# Reviewing a minibinder for a Sphingomonas NIPSNAP domain-containing protein

The target is a NIPSNAP domain-containing protein from Sphingomonas, or possibly a single domain of it. The site spans helices, strands and a loop, and it mixes aromatic and small nonpolar residues with many charged ones.

Target sequence: MAQAQTQTSAPAPALDPRTAVYELRIYYPAPGKLSALNARFREHTLKLFAKHGMHNVAYWNEQPTGEAPEGRVVYVLAYPSRQARDASWKAFGEDPEWRAVAASSEAAGKLVTKVDSVFMTLADYSPRITLPR

The starting design is a 69-residue minibinder with three helices.

Starting sequence: MSEEERKRLAAILTERIYELAEMAQTASPEEKRRIKREFRRILRILERNGADNYVPMEAIEYLELILRQ

Modelled complex:
Amino acid sequence: MAQAQTQTSAPAPALDPRTAVYELRIYYPAPGKLSALNARFREHTLKLFAKHGMHNVAYWNEQPTGEAPEGRVVYVLAYPSRQARDASWKAFGEDPEWRAVAASSEAAGKLVTKVDSVFMTLADYSPRITLPR
Amino acid sequence: MSEEERKRLAAILTERIYELAEMAQTASPEEKRRIKREFRRILRILERNGADNYVPMEAIEYLELILRQ
């Protein structure tokens, strides 16, 4: 467990959950690709997000409903600001390591057919949350 | 079109998407409008030929991000 309010001579303070910008992201897996999509998140994507300053809050596998047997992957990232979010995503998109992972994991077809995104801030009545490092 | 041809087309157009993103980094507003038109054309070509299955969604999101800046 880490509490991220450091004031050392290091340049970056910890992300404050009360002022952070959160992004809810919903990945729609391509038919038959849910397992491969989860494996890519587990084995590569979370680490690459963290490398580029995107804070992994939580990941969920949607529980399927009767007529939709494959669930989506829902996750939340946190950032210090909208500007920081755009900078992090730009750096991530330029990262040759990510580009190689995307190319190899999708050699037989894309894993994701649609992505939804909603930007949020923590409501003042919300219980406090702790952000991982 | 064969599946191998679809994969080849998608690889070419994904590379073009990344080239457009590089151009957009320093593009004037007029140049960005031209880049946006070519991007829309790429997406139509991919869809019409069934090749969009071989283009990562994150590559598309990346160019969209750069064009919004």

Every structure and binding outcome here is computed, and none is measured.

The binder's third helix supplies most of the starting interface. Its E58 and E61 form salt bridges with target R40 and R25, respectively, while its Y62, L65 and I66 lie against the target helix around K90. The preceding binder loop meets the target loop around K110, and the first helix reaches target E94 and R99.

## Mutant 1: L65->K

Binder L65, in the third helix, rests against target D86, W89 and K90. The edit replaces its branched hydrocarbon with a flexible, positively charged side chain.

It would seem that L65->K leaves predicted affinity far lower than that of the starting design, which is kept. The mutant cannot be placed reliably on the target. Lysine might in principle pair with target D86, but it probably covers W89 poorly and brings a like charge close to K90.

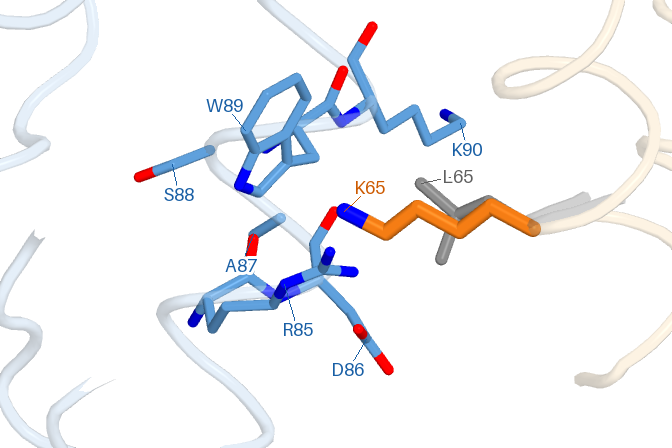
L65->K laid onto the earlier design's pose, with the old side chain gray, the new one orange and target residues, including D86, W89 and K90, blue. Only one of the repeated predictions is pictured each time, with dashes for its possible hydrogen bonds; the discussion ignores those that don't recur across predictions.

## Mutant 2: M57->E

Binder M57 begins the third helix and touches target V112 and T113. Glutamate offers similar reach with a negative charge.

The prediction for M57->E is an improvement on the best design so far, and the edit is carried forward. E57 keeps both contacts and adds a salt bridge to target K110. The gain likely comes from pairing a charge without giving up the packing.

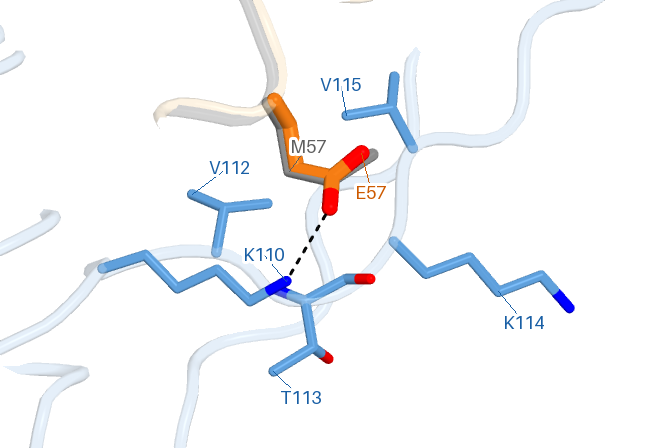
M57->E beside target K110, V112 and T113.

## Mutant 3: E22->D

Binder E22, in the first helix, has no consistent contact with the target. Aspartate keeps its charge and is one methylene shorter.

The modelled interaction between the target and this mutant suffers, so E22 stays. No dependable binding arrangement emerges, leaving no contacts to explain the loss. Aspartate is less comfortable in helices than glutamate and may unsettle this one.

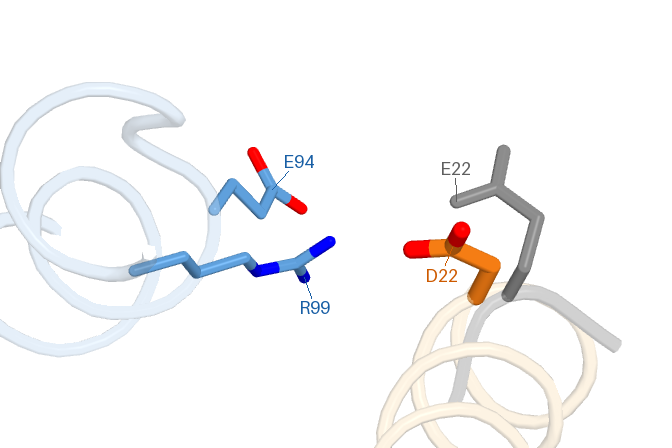
E22->D shown with target E94 and R99.

## Mutant 4: P56->I

Binder P56 ends the loop before the third helix and sits against target A102. Isoleucine adds bulk and removes the ring that restrains the backbone.

The P56->I mutant shows greatly reduced predicted binding and is dropped. Its position on the target is uncertain. Proline plausibly shapes the entry into the helix while fitting a space too tight for a branched side chain.

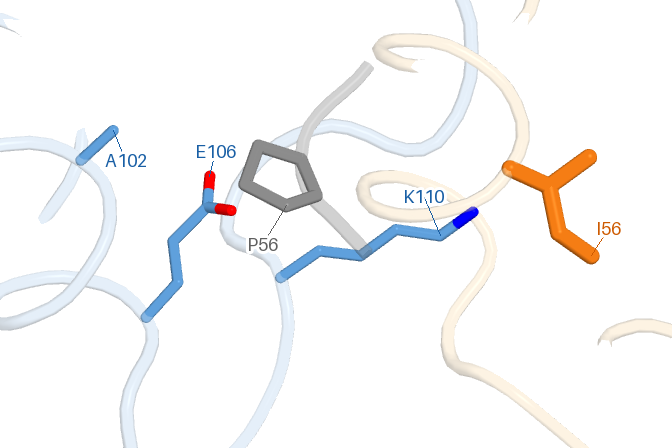
P56->I laid onto the earlier design's pose, near target A102, E106 and K110.

## Mutant 5: Y18->F

Binder Y18, in the first helix, lies against target R99. Phenylalanine keeps the ring and omits the hydroxyl.

Y18->F appears to leave computed affinity far lower, and tyrosine is retained. The model finds no convincing placement for the mutant. A polar group on the ring may matter beside the arginine, although Y18 shows no hydrogen bond to the target that would account for so large a loss.

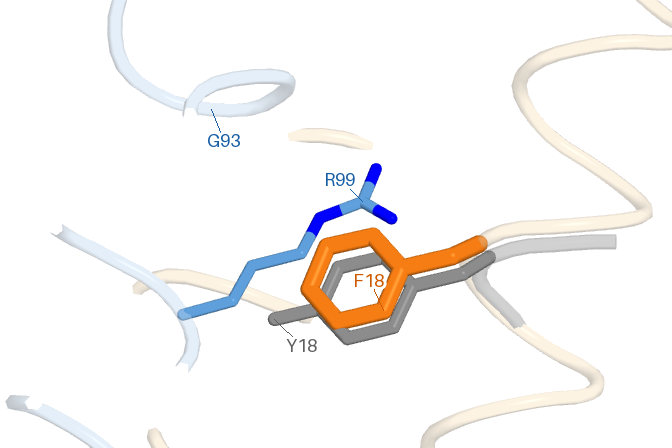
Y18->F beside target G93 and R99.

## Mutant 6: Y54->H

Binder loop residue Y54 covers target A108 and G109. Histidine supplies a smaller, more polar ring.

Against the best design so far, Y54->H is a predicted regression and is not kept. H54 only grazes target E106, A107 and G109. Small residues leave the backbone of this target loop accessible, and tyrosine's broad ring probably covers it better.

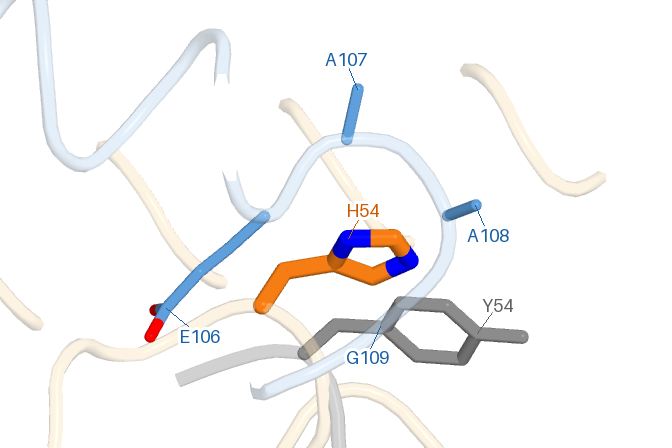
Y54->H beside target E106, A107, A108 and G109.

## Mutant 7: I42->T

Binder I42 lies in the second helix and makes no lasting contact with the target. Threonine is likewise branched near the backbone, but is smaller and polar.

The computed interaction with the target benefits, and I42->T joins M57->E in the best design so far. T42 also lacks a regular target partner, so the contacts do not explain the gain. An adjustment in how the binder's helices fit together is one possibility.

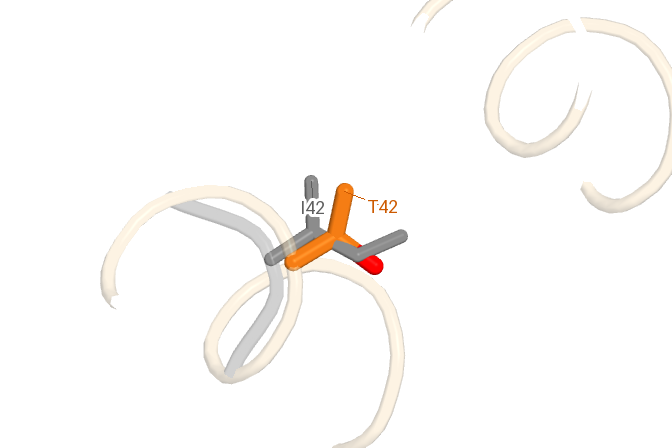
I42->T, with no target residue close enough to be drawn.

## Mutant 8: E22->D

The shorter acid is now placed in the design carrying I42->T/M57->E, where binder E22 still has no persistent target contact.

The E22->D mutant shows reduced binding in the prediction and is set aside again. D22 gains no stable contact, while binder E57 loses its packing against target V112. Losses in both backgrounds suggest an indirect role for glutamate, perhaps in supporting the first helix.

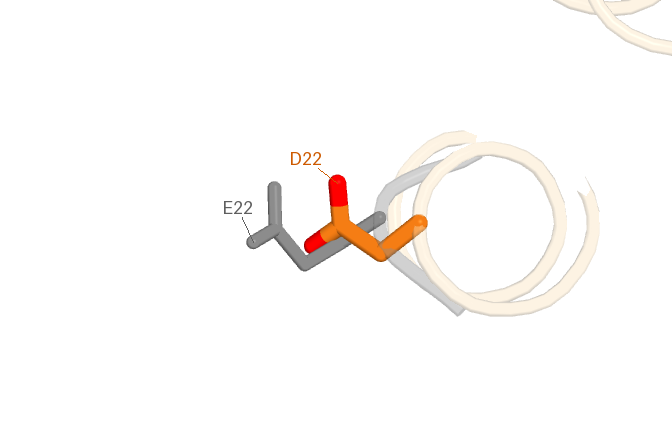
E22->D, with no target residue near enough to appear.

## Mutant 9: Y54->M

This edit exchanges the ring of binder Y54, which lies over target A108 and G109, for a flexible nonpolar chain.

It would seem that Y54->M leaves expected affinity lower, so Y54 stays. M54 merely brushes target K110. Neither histidine nor methionine reproduces tyrosine's packing, which suggests that this loop prefers a large, flat surface.

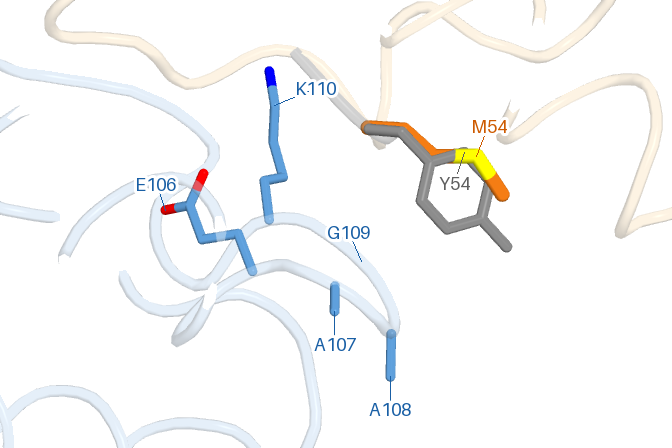
Y54->M shown with target residues E106 through K110.

## Mutant 10: L65->K

Lysine replaces binder L65 in the I42->T/M57->E design, where the leucine touches target D86, W89 and K90.

The computed result is a large regression from the best design so far, and the edit is discarded. Once more, the complex has no trustworthy arrangement. The two retained edits apparently cannot offset the cost of a charge at this packing position.

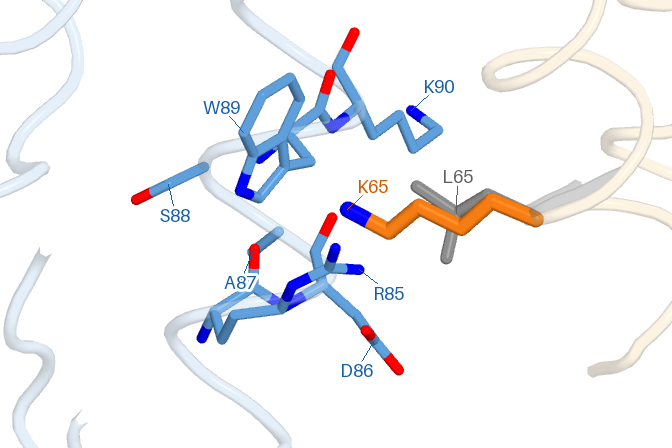
L65->K laid onto the earlier design's pose, beside target residues R85 through K90.

## Mutant 11: Y18->H

Binder Y18, the first helix's contact with target R99, becomes histidine, a smaller aromatic residue that can form hydrogen bonds.

The predicted interaction between the target and this mutant suffers, and Y18 is kept. H18 still rests against target R99, and the penalty is milder than phenylalanine's was in an earlier background. Both results fit a preference for a ring that is large and also bears a polar group.

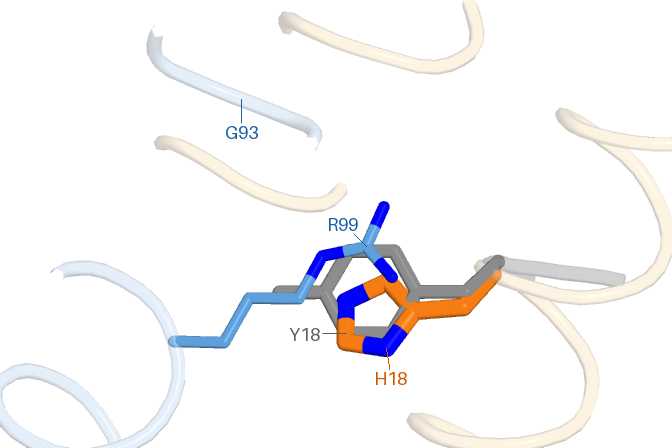
Y18->H beside target G93 and R99.

## Mutant 12: L65->R

Arginine, long and tipped with a flat cationic group, takes the place of binder L65 against target D86, W89 and K90.

The L65->R mutant shows sharply reduced modelled binding and is rejected. Its placement is too uncertain for contacts to be assigned. Arginine can stack on tryptophan and pair with aspartate, yet it fares much as lysine does. Repulsion from target K90 and nearby R85, or the loss of leucine's compact fit, could explain both substitutions.

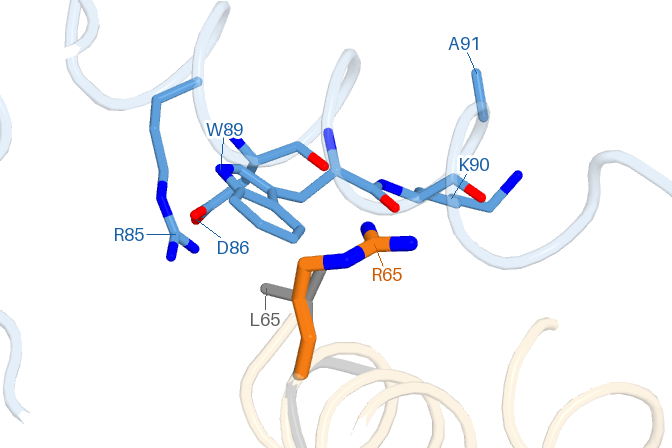
L65->R laid onto the earlier design's pose, near target R85, D86, W89 and K90.

## Mutant 13: L63->V

Binder L63 follows the interface residue Y62 in the third helix but has no sustained target contact of its own. Valine is one carbon smaller.

L63->V appears to leave predicted affinity far higher, and it is carried forward with I42->T/M57->E. V63 makes no regular target contact either. Elsewhere, binder P56 gains packing against target E106, and binder Q25 loses its hydrogen bond to target E94. The smaller side chain may let the helices settle differently and seat the binder loop more closely.

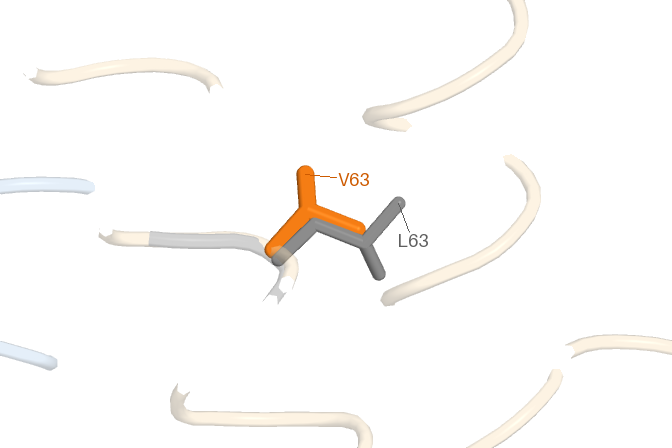
L63->V, with no target residue within drawing distance.

## Mutant 14: V55->S

Binder V55 sits between Y54 and P56 in the loop and only skims target E106 and K110. Serine is smaller and polar.

V55->S registers as a large predicted regression from the best design so far, so valine stays. The mutant has no well-defined position on the target. Valine's faint contacts hardly explain this, and it may instead brace the loop that presents its neighbors.

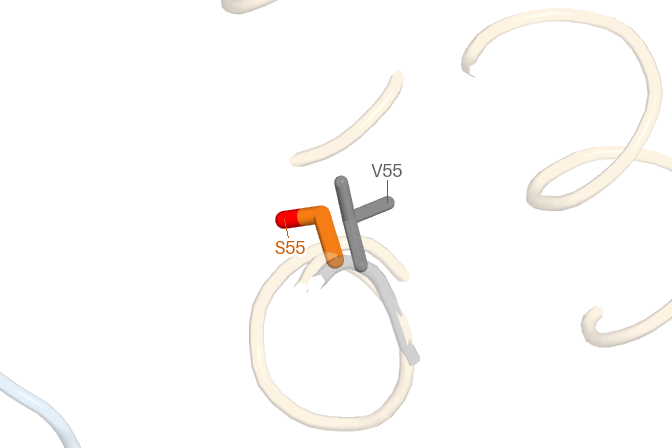
V55->S, with no target residue close enough to be shown.

## Mutant 15: E57->D

Binder E57 forms a salt bridge with target K110 and lies against target V112 and T113. Aspartate carries the same charge on a shorter stem.

The modelled interaction with the target suffers badly, and E57 is retained. D57 keeps the salt bridge but loses the packing on both other residues, while binder P56 loses its packing against target E106. Charge alone seems insufficient here, since methionine and glutamate both reach a surface that aspartate misses.

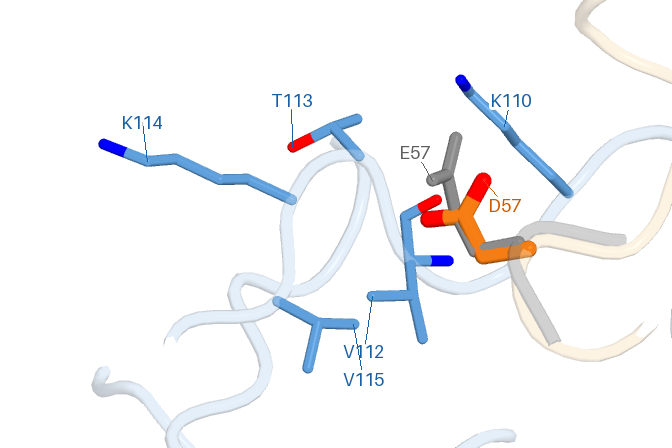
E57->D beside target K110, V112 and T113.

## Mutant 16: Y62->M

Binder Y62, in the third helix, lies across target K90, G93 and E94 and hydrogen-bonds to E94. Methionine has neither its ring nor its hydroxyl.

The Y62->M mutant shows much weaker predicted binding and is not kept. M62 still touches target G93 and E94 but loses the hydrogen bond and the K90 contact, and binder L65 also stops packing against K90. Binder Q25 gains packing on target K90 and hydrogen bonds to both K90 and E94, without making up the difference. Tyrosine probably helps seat this whole stretch of helix.

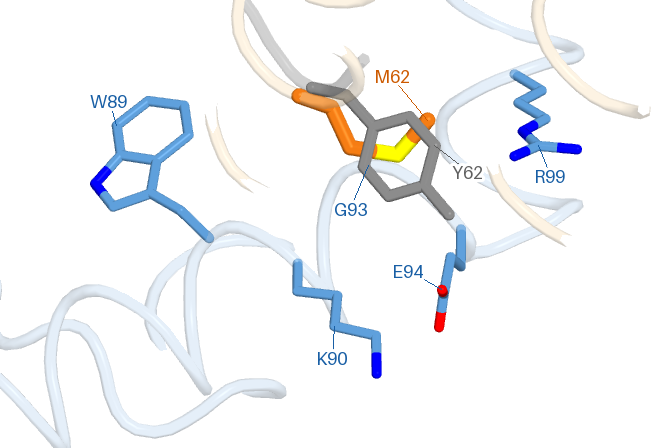
Y62->M shown with target K90, G93 and E94.

## The final design: I42->T/M57->E/L63->V

The best design overall is mutant 13, which is predicted to bind far better than the starting design and has a confidently modelled interface.

Final sequence: MSEEERKRLAAILTERIYELAEMAQTASPEEKRRIKREFRRTLRILERNGADNYVPEEAIEYVELILRQ

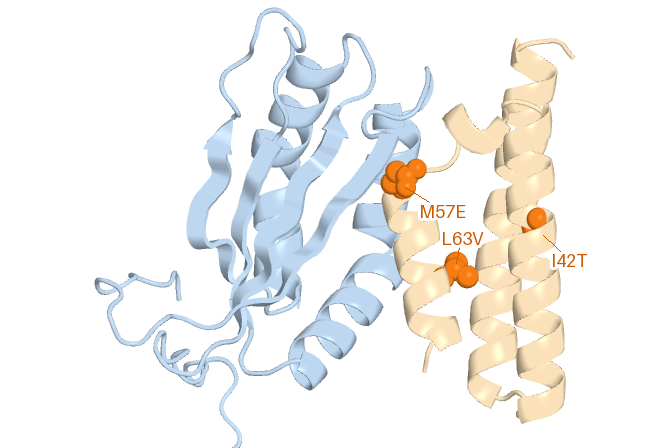
The whole final complex, with the target pale blue, the binder pale orange and the side chains changed by I42->T/M57->E/L63->V as orange spheres.

## What this target wants from a binder

The predictions favor a helix that presents acids to the target's basic residues. Binder E57 pairs with target K110 and is long enough to lie on V112 and T113. Binder E58 engages target R40, Y27 and W98, and binder E61 pairs with target R25, though neither acid is tested by an edit. Further along, the favored binder residues are tyrosine at 62, for packing and a hydrogen bond to target E94, and nonpolar leucine at 65, against target W89.

In the binder loop, the models favor a broad ring at 54, valine at 55 and proline at 56, alongside the backbone hydrogen bond from binder N53 to target K110. In the first helix, they favor tyrosine at 18, against target R99, and glutamate at 22. Threonine at binder position 42 and valine at 63 appear to help indirectly, so positions away from the contact surface deserve attention.

The predictions argue against a positive charge at binder position 65, shorter acids at 22 or 57, smaller replacements for the interface tyrosines, and loosening the loop at 55 or 56. Like charges remain close where binder E58 meets target E106 and binder R68 meets target R85, and whether relieving them would help is untested.